# Side-chain changes in a minibinder against a TetR/AcrR family regulator

The starting design is a three-helix minibinder of 65 residues, set against a largely helical face of a TetR/AcrR family transcriptional regulator from Alphaproteobacteria. All complexes are computer models, and every binding outcome is a prediction drawn from them.

Target sequence: MSEVTAIGRPRKFEEQTVLAAVMDIFWEKGFEGTAMSDLVEATGLQKGSLYGAFGDKRTLYLKALAFYDETEVALAVDLLSGKCGGYELEAPDAGYLRIAALLQAVIDAVSVKGDRRGCLLCNAAVDQAPLDSATERSVTASLECMEEAFLEAVRAIPDFVASVSEGRRTARHLLSVYFGMRVLAKSGAPVAIMDDAKSGALKGLHPL

Starting design: MSRRERVADAFLRATNFGRRTDDPDEIRELADRLAEEVGLTDDEYRELLDQAFAAYRKYAGRRRR

A model of the two together, with the target as the first chain:
């Protein structure tokens, strides 16, 4: 038996560590702003090893987007669906509070952590989706997932009466506000501007 | 919002923050801010911290390993 079975260390947890580092760099610097040397340094892997495990820079970027979807987007979806903990917020009628908490999370990330990375999904939508059809498909799928999560939360607002089309319109509006707030966070806008965006969006969720 | 709704919102903010942070000391910073903003009782503050740290431990394991 050989120590070659050192390669038998679970590839999934090692890959997730590498993908998290890759995701963080692309999140910080964008696709064009990231050199392969940045990825080598961030992951501790040689360039050949990165190519061997993950393919070229574009493929690595797509894997970073998929990892973001499985981690960050999934957490947002769980929050909007009432699956994130805090048992009172798991109530079927807590949609308003779920939406408010998601929008506030953008503000909290900036004010407590100084996190100005914005949203990798939004960054990809602006930067790379117009240029690459695989990126466009990835972004579109994630946006549809987010829209459905917002719609689920809207339907969980007890006094908010909406037709099917009005509910969908509201979900799309909230998605736009959420992404706009992530852009504002990235730009270094004062917290007050994001507070106003949140307040305006929540005001529209009350009948009358 | 009612006080009950503001408290529930604070719990959701704290647990969501706990899921996302790499630094558990930031959880205490947010909790202290929420306690002041909402007027949390001592019991509410302790429970909020417990839930936020539980979220941190659960999701840190999934993201980092």
């Amino acid at each position: 038996m050989s120590e070659v079975t050192a390669i038998g260390r679970p590839r999934k947890f090692e890959e997730q560590t590498v993908l998290a580092a890759v995701m963080d760099i692309f999140w910080e610097k964008g696709f064009e702003g990231t050199a392969m040397s940045d990825l080598v340094e961030a992951t501790g892997l040689q360039k050949g090893s990165l190519y061997g495990a993950f393919g070229d820079k574009r493929t690595l970027y797509l894997k970073a987007l998929a990892f973001y979807d499985e981690t960050e987007v999934a957490l947002a979806v769980d929050l909007l669906s009432g699956k994130c903990g805090g048992y009172e917020l798991e109530a079927p009628d807590a949609g308003y509070l779920r939406i408010a908490a998601l929008l506030q999370a953008v503000i909290d990330a900036v004010s407590v952590k100084g996190d100005r990375r914005g949203c990798l999904l939004c960054n990809a939508a602006v930067d790379q989706a117009p240029l690459d059809s695989a990126t466009e498909r990835s972004v579109t799928a994630s946006l549809e997932c987010m829209e459905e999560a917002f719609l689920e939360a809207v339907r969980a607002i007890p006094d908010f009466v909406a037709s099917v089309s009005e509910g969908r319109r509201t979900a799309r509006h909230l998605l736009s506000v959420y992404f706009g707030m992530r852009v504002l966070a990235k730009s270094g806008a004062p917290v007050a501007i994001m507070d106003d965006a949140k307040s305006g969006a929540l005001k529209g969720l009350h009948p009358l | 919002m009612s006080r009950r709704e503001r408290v529930a919102d604070a719990f959701l903010r704290a647990t969501n923050f706990g899921r996302r942070t790499d630094d558990p000391d930031e959880i205490r910073e947010l909790a202290d801010r929420l306690a002041e903003e909402v007027g949390l009782t001592d019991d509410e503050y302790r429970e909020l911290l417990d839930q936020a740290f539980a979220a941190y431990r659960k999701y840190a394991g999934r993201r980092r390993r």

On binder helix 1, Leu12 and Arg19 rest on a mostly nonpolar target patch formed by Leu75, Cys84, Leu89 and Ala101. Binder Phe17 joins helix 2 around target Val112, while helix 3 reaches target Leu75 through Tyr59. Salt bridges link binder Arg13 to target Asp108, and binder Arg20 and Arg63 to target Glu72.

Each mutant is made from the template, the best design so far. Changed residues always belong to the binder.

## 1. Positions 13, 30 and 64

This mutant has methionine in place of Arg13, phenylalanine in place of Leu30 and glutamine in place of Arg64. On the target, Arg13 contacts Gln104 and pairs with Asp108, Leu30 meets Val112, and Arg64 grazes Thr17. Computed binding goes down sharply. No reliable bound arrangement emerges; the missing charge pair and extra bulk beside target Val112 may both contribute.

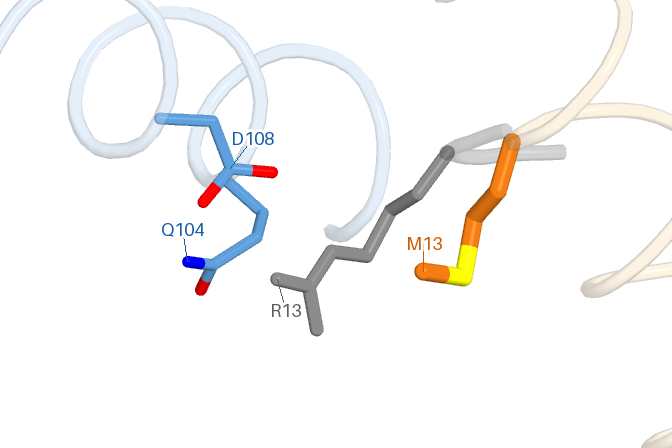
Methionine (orange) in place of binder Arg13 (gray), with target Gln104 and Asp108 (blue). These views use one predicted model apiece and draw its polar contacts as dashes; some don't hold up in repeat predictions, and the text doesn't count them.

## 2. Positions 12, 19 and 33

The changes are serine in place of Leu12, tryptophan in place of Arg19 and leucine in place of Arg33. Leu12 and Arg19 cover the nonpolar patch, and Arg33 hydrogen-bonds to target Ser111. A large predicted loss follows. The binder's placement becomes uncertain, perhaps because serine is too small and polar for the patch, or tryptophan too bulky.

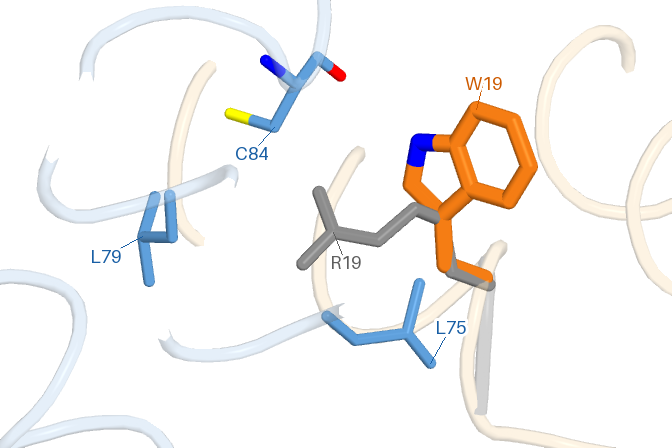
Tryptophan in place of Arg19, overlaid on the template's pose, with target Leu75, Leu79 and Cys84.

## 3. Position 15

Glutamine stands in place of Thr15, which just reaches target Cys84. The modelled interface improves, and this mutant becomes the template. Gln15 lies against target Tyr87, suggesting that the longer side chain spans a gap to the loop bearing this ring.

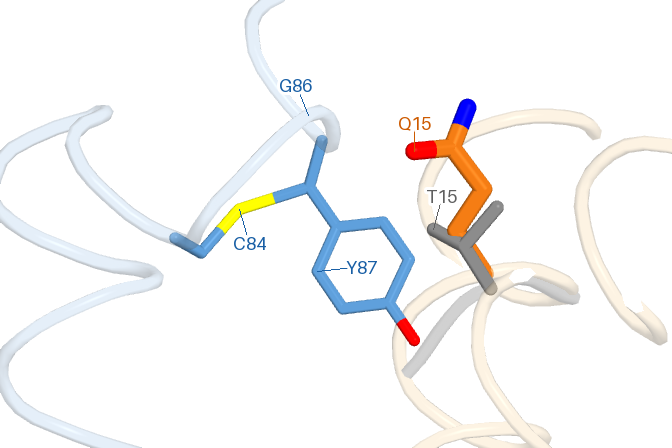
Glutamine in place of Thr15, with target Cys84, Gly86 and Tyr87.

## 4. Position 20

Phenylalanine goes in place of Arg20, which forms a salt bridge with target Glu72 and leans on target Leu75. The change is predicted to be strongly deleterious. Phe20 retains only the leucine contact, so in this template the charge pair appears to be lost without compensation.

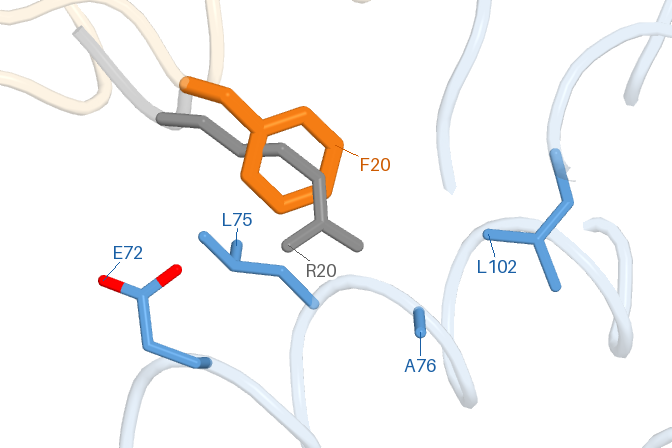
Phenylalanine in place of Arg20, with target Glu72, Leu75, Ala76 and Leu102.

## 5. Position 17

This mutant carries leucine in place of Phe17, whose ring sits against target Asp108, Val112 and Lys113. The modelled interface deteriorates severely, leaving no dependable pose. Since leucine is also hydrophobic, the ring's size and flat shape probably matter.

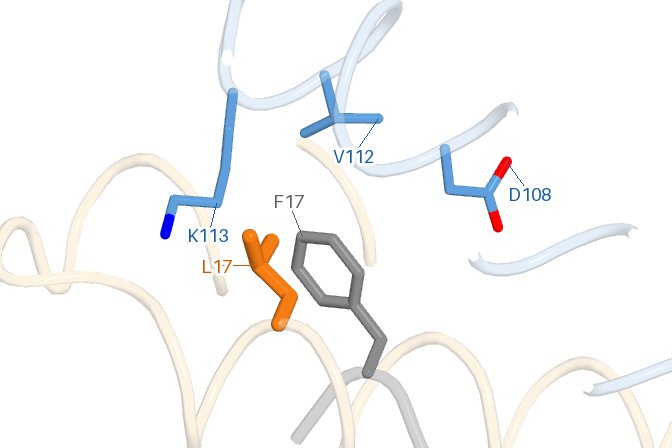
Leucine in place of Phe17, with target Asp108, Val112 and Lys113.

## 6. Positions 11, 20 and 56

Methionine in place of Phe11 accompanies phenylalanine in place of both Arg20 and Tyr56. Of the old residues, only Arg20 has persistent partners, target Glu72 and Leu75. The predicted loss is large. Phe20 keeps just the leucine contact, and Met11 and Phe56 add none. Binder Leu12 and Arg33 also lose their respective links to target Leu89 and Ser111. Given mutant 4, the change at position 20 could suffice to explain this.

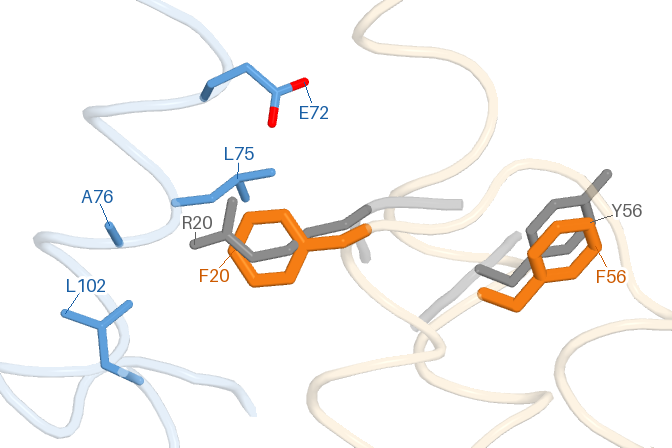
Phenylalanine in place of Arg20 and Tyr56, with target Glu72 and Leu75.

## 7. Positions 21, 29 and 55

Here asparagine is in place of Thr21, tyrosine in place of Glu29 and arginine in place of Ala55. On the target, Thr21 brushes Lys113, Glu29 meets Val112 and Ala55 meets Tyr87. Computed binding drops steeply, and the binder cannot be placed reliably. Crowding by the larger tyrosine or arginine is one possible cause.

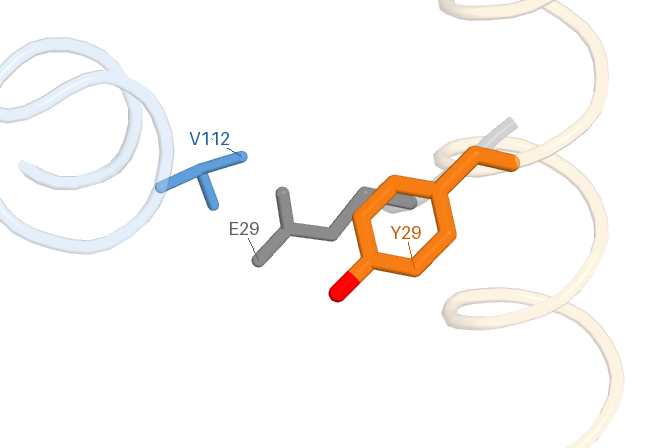
Tyrosine in place of Glu29, with target Val112.

## 8. Positions 4, 26 and 62

The mutant combines valine in place of Arg4, isoleucine in place of Glu26 and tryptophan in place of Arg62. Arg4 skims target Glu90, Glu26 rests on target Val112 and Lys113, and Arg62 has no regular partner. The set is predicted to be highly deleterious and yields no trustworthy pose. Removing an acid beside the target lysine may hurt, but the three effects cannot be separated.

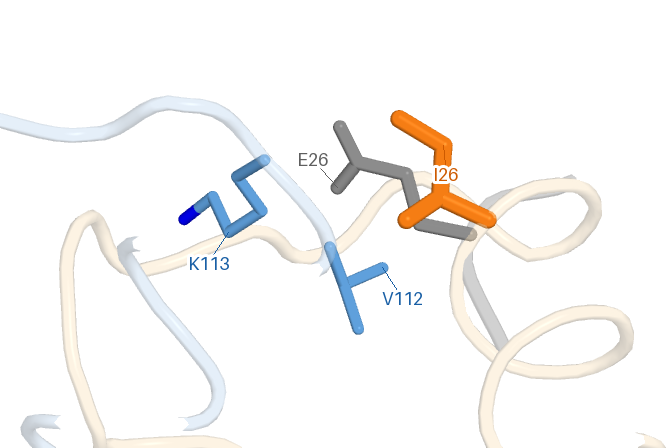
Isoleucine in place of Glu26, overlaid on the template's pose, with target Val112 and Lys113.

## 9. Position 59

Leucine is put in place of Tyr59, which contacts target Leu75 and hydrogen-bonds to the backbone of target Cys84. Computed binding goes down. Leu59 holds neither contact, presumably because it is shorter and has no hydroxyl. Binder Glu5 also comes close to target Asp93, a potentially repulsive pairing.

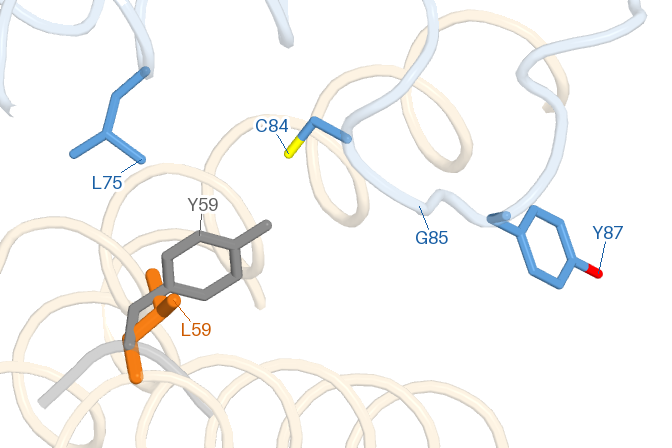
Leucine in place of Tyr59, with target Leu75, Cys84, Gly85 and Tyr87.

## 10. Positions 17, 19 and 33

The changes are glutamine in place of Phe17, methionine in place of Arg19 and valine in place of Arg33. On the target, Phe17 covers the Val112 region, Arg19 contacts Leu75 and Cys84 and hydrogen-bonds to the Leu75 backbone, and Arg33 bonds to Ser111. The modelled interface deteriorates greatly, with no settled pose. Losing the ring may be enough, as in mutant 5, although methionine also cannot supply arginine's hydrogen bond.

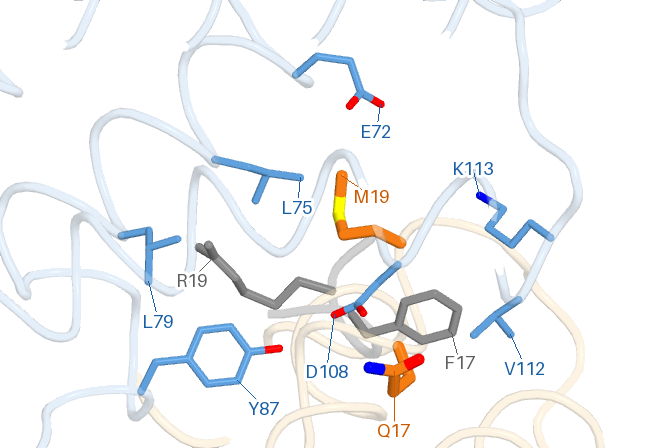
Methionine in place of Arg19 and glutamine in place of Phe17, overlaid on the template's pose, with target Leu75, Asp108, Val112 and Lys113.

## 11. Positions 19, 33 and 65

This mutant has leucine in place of Arg19, phenylalanine in place of Arg33 and tyrosine in place of Arg65. The first two arginines hydrogen-bond to target Leu75 and Ser111, respectively, and the third grazes target Thr17. The result is a large predicted loss, and the new contacts are uncertain. Removal of Arg19, shared with mutants 2 and 10, is a plausible but unisolated cause.

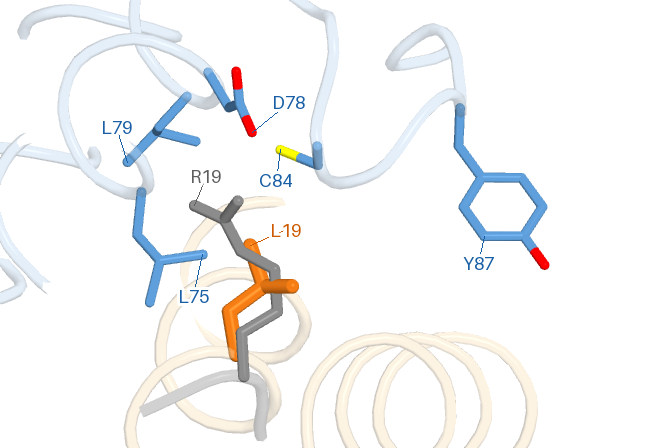
Leucine in place of Arg19, with target Leu75, Asp78, Leu79 and Cys84.

## 12. Positions 8, 12 and 55

Methionine in place of Ala8 comes with arginine in place of Leu12 and isoleucine in place of Ala55. Leu12 nestles among target Leu79, Leu89, Leu97 and Ala101, while Ala8 brushes target Leu97 and Ala55 meets target Tyr87. Computed binding goes far down, and no convincing complex forms. A charge is probably unwelcome in this hydrophobic cluster, though enlarging either alanine could also interfere.

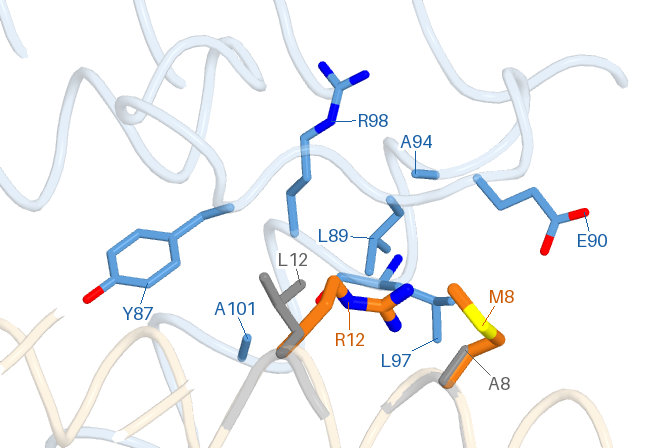
Arginine in place of Leu12 and methionine in place of Ala8, overlaid on the template's pose, with target Tyr87, Leu89, Leu97 and Ala101.

## 13. Position 5

Isoleucine stands in place of Glu5, which only skims target Leu97. The change is predicted to be neutral, and the template stays. Ile5 makes marginal contact with target Asp93 and Leu97, so the position seems too peripheral to matter much. Binder Met1 and Ala8 gain contacts with target Tyr96 and Tyr87, respectively, while binder Leu12 loses target Leu89.

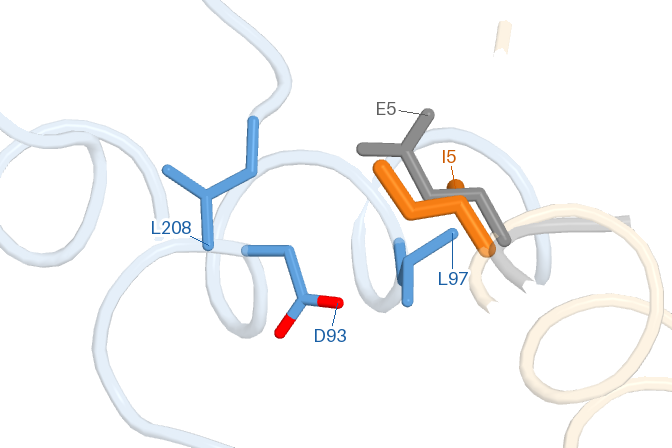
Isoleucine in place of Glu5, with target Asp93, Leu97 and Leu208.

## 14. Positions 9, 20 and 29

The mutant combines leucine in place of Asp9, phenylalanine in place of Arg20 and arginine in place of Glu29. On the target, Asp9 contacts Leu97, Arg20 engages Glu72 and Leu75, and Glu29 meets Val112. A predicted gain makes this the new template.

Leu9 settles on target Ala100 and Ala101, Phe20 lies against target Glu72 and Leu75, and Arg29 hydrogen-bonds to the target Val112 backbone. Binder Glu47 picks up target Tyr87, while binder Leu12 loses target Leu89. Because Phe20 alone is strongly deleterious, the new hydrophobic packing, the backbone bond or both probably offset the missing salt bridge.

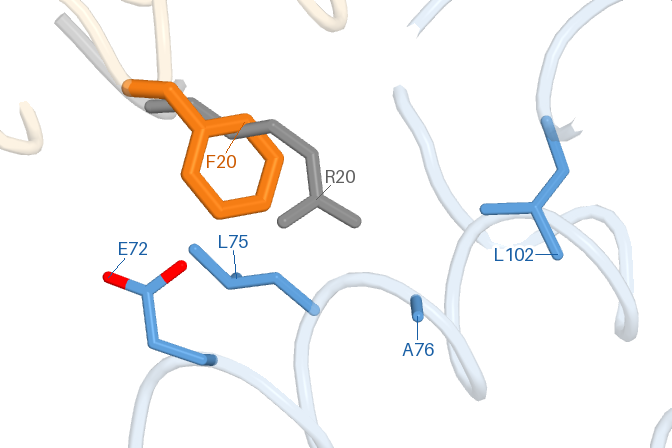
Phenylalanine in place of Arg20, with target Glu72, Leu75, Ala76 and Leu102.

## 15. Position 33

Leucine goes in place of Arg33, which hydrogen-bonds to the side chain and backbone of target Ser111 and contacts target Val112. Computed binding holds roughly level, and the change is not kept. Leu33 merely grazes the valine, but binder Arg4 gains a salt bridge to target Asp93, binder Leu12 regains target Leu89, and binder Glu47 leaves target Tyr87. The serine bonds appear dispensable here, or are balanced by these shifts.

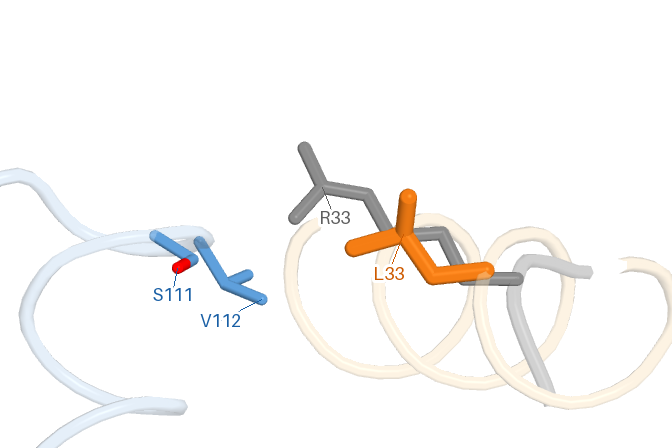
Leucine in place of Arg33, with target Ser111 and Val112.

## 16. Position 5

This mutant carries alanine in place of Glu5, which lightly touches target Glu90 and Leu97. With no clear predicted gain or loss, the template stands. Ala5 still brushes the leucine, and binder Glu47 loses target Tyr87. As with isoleucine, a location at the rim likely explains the tolerance.

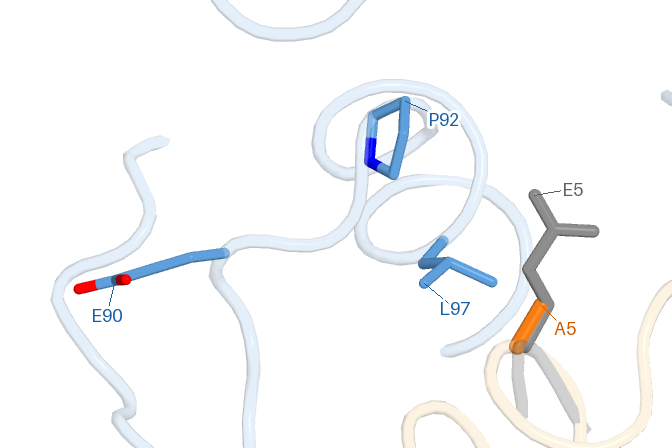
Alanine in place of Glu5, with target Glu90, Pro92 and Leu97.

## 17. Positions 5, 51 and 56

Alanine in place of Glu5 is joined by leucine in place of Gln51 and phenylalanine in place of Tyr56. Only Gln51 has a firm contact, with target Tyr87. The combination is predicted to be neutral and is not carried forward. Leu51 rests on the same ring, suggesting that either side chain offers enough surface, while Ala5 stays marginal and Phe56 unengaged. Binder Leu12 recovers target Leu89, and binder Glu47 loses the ring.

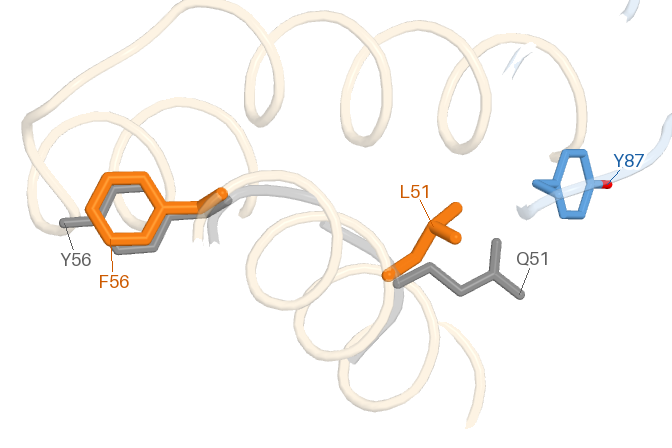
Leucine in place of Gln51 and phenylalanine in place of Tyr56, with target Tyr87.

## The final design and what the target wants

Mutant 14 is the best overall, with predicted binding far above that of the starting design. It carries Leu9, Gln15, Phe20 and Arg29, although Gln15 no longer shows a firm target contact.

Final design: MSRRERVALAFLRAQNFGRFTDDPDEIRRLADRLAEEVGLTDDEYRELLDQAFAAYRKYAGRRRR

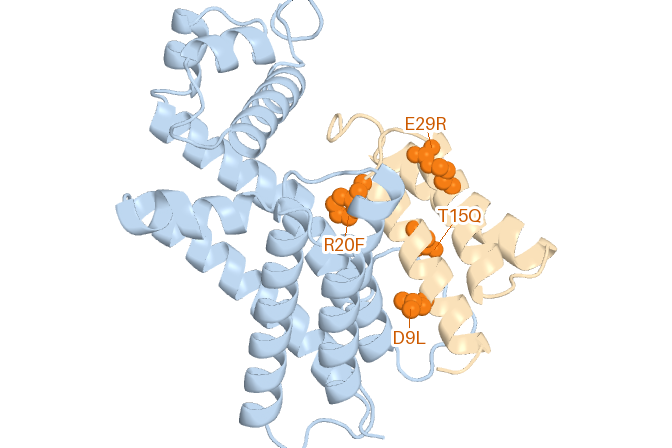
The final complex, with the target pale blue, the binder pale orange and side chains that differ from the start as orange spheres.

The predictions favor a first helix with aliphatic side chains at positions 9 and 12, facing the surface around target Ala101, and an aromatic ring at 17, beside target Val112. They prefer tyrosine to leucine at binder position 59 and glutamine to threonine at 15. Binder Arg13, paired with target Asp108, and binder Arg19 and Arg29, which reach the target backbone, also seem worth keeping, though that evidence comes from combined changes.

Binder positions 5, 33, 51 and 56 can accept substitution with little predicted effect. The models argue against shrinking Phe17 or Tyr59 and, less directly, against a polar residue at position 12 or added bulk at 55. Phenylalanine in place of Arg20 is disfavored alone and is favored only together with Leu9 and Arg29.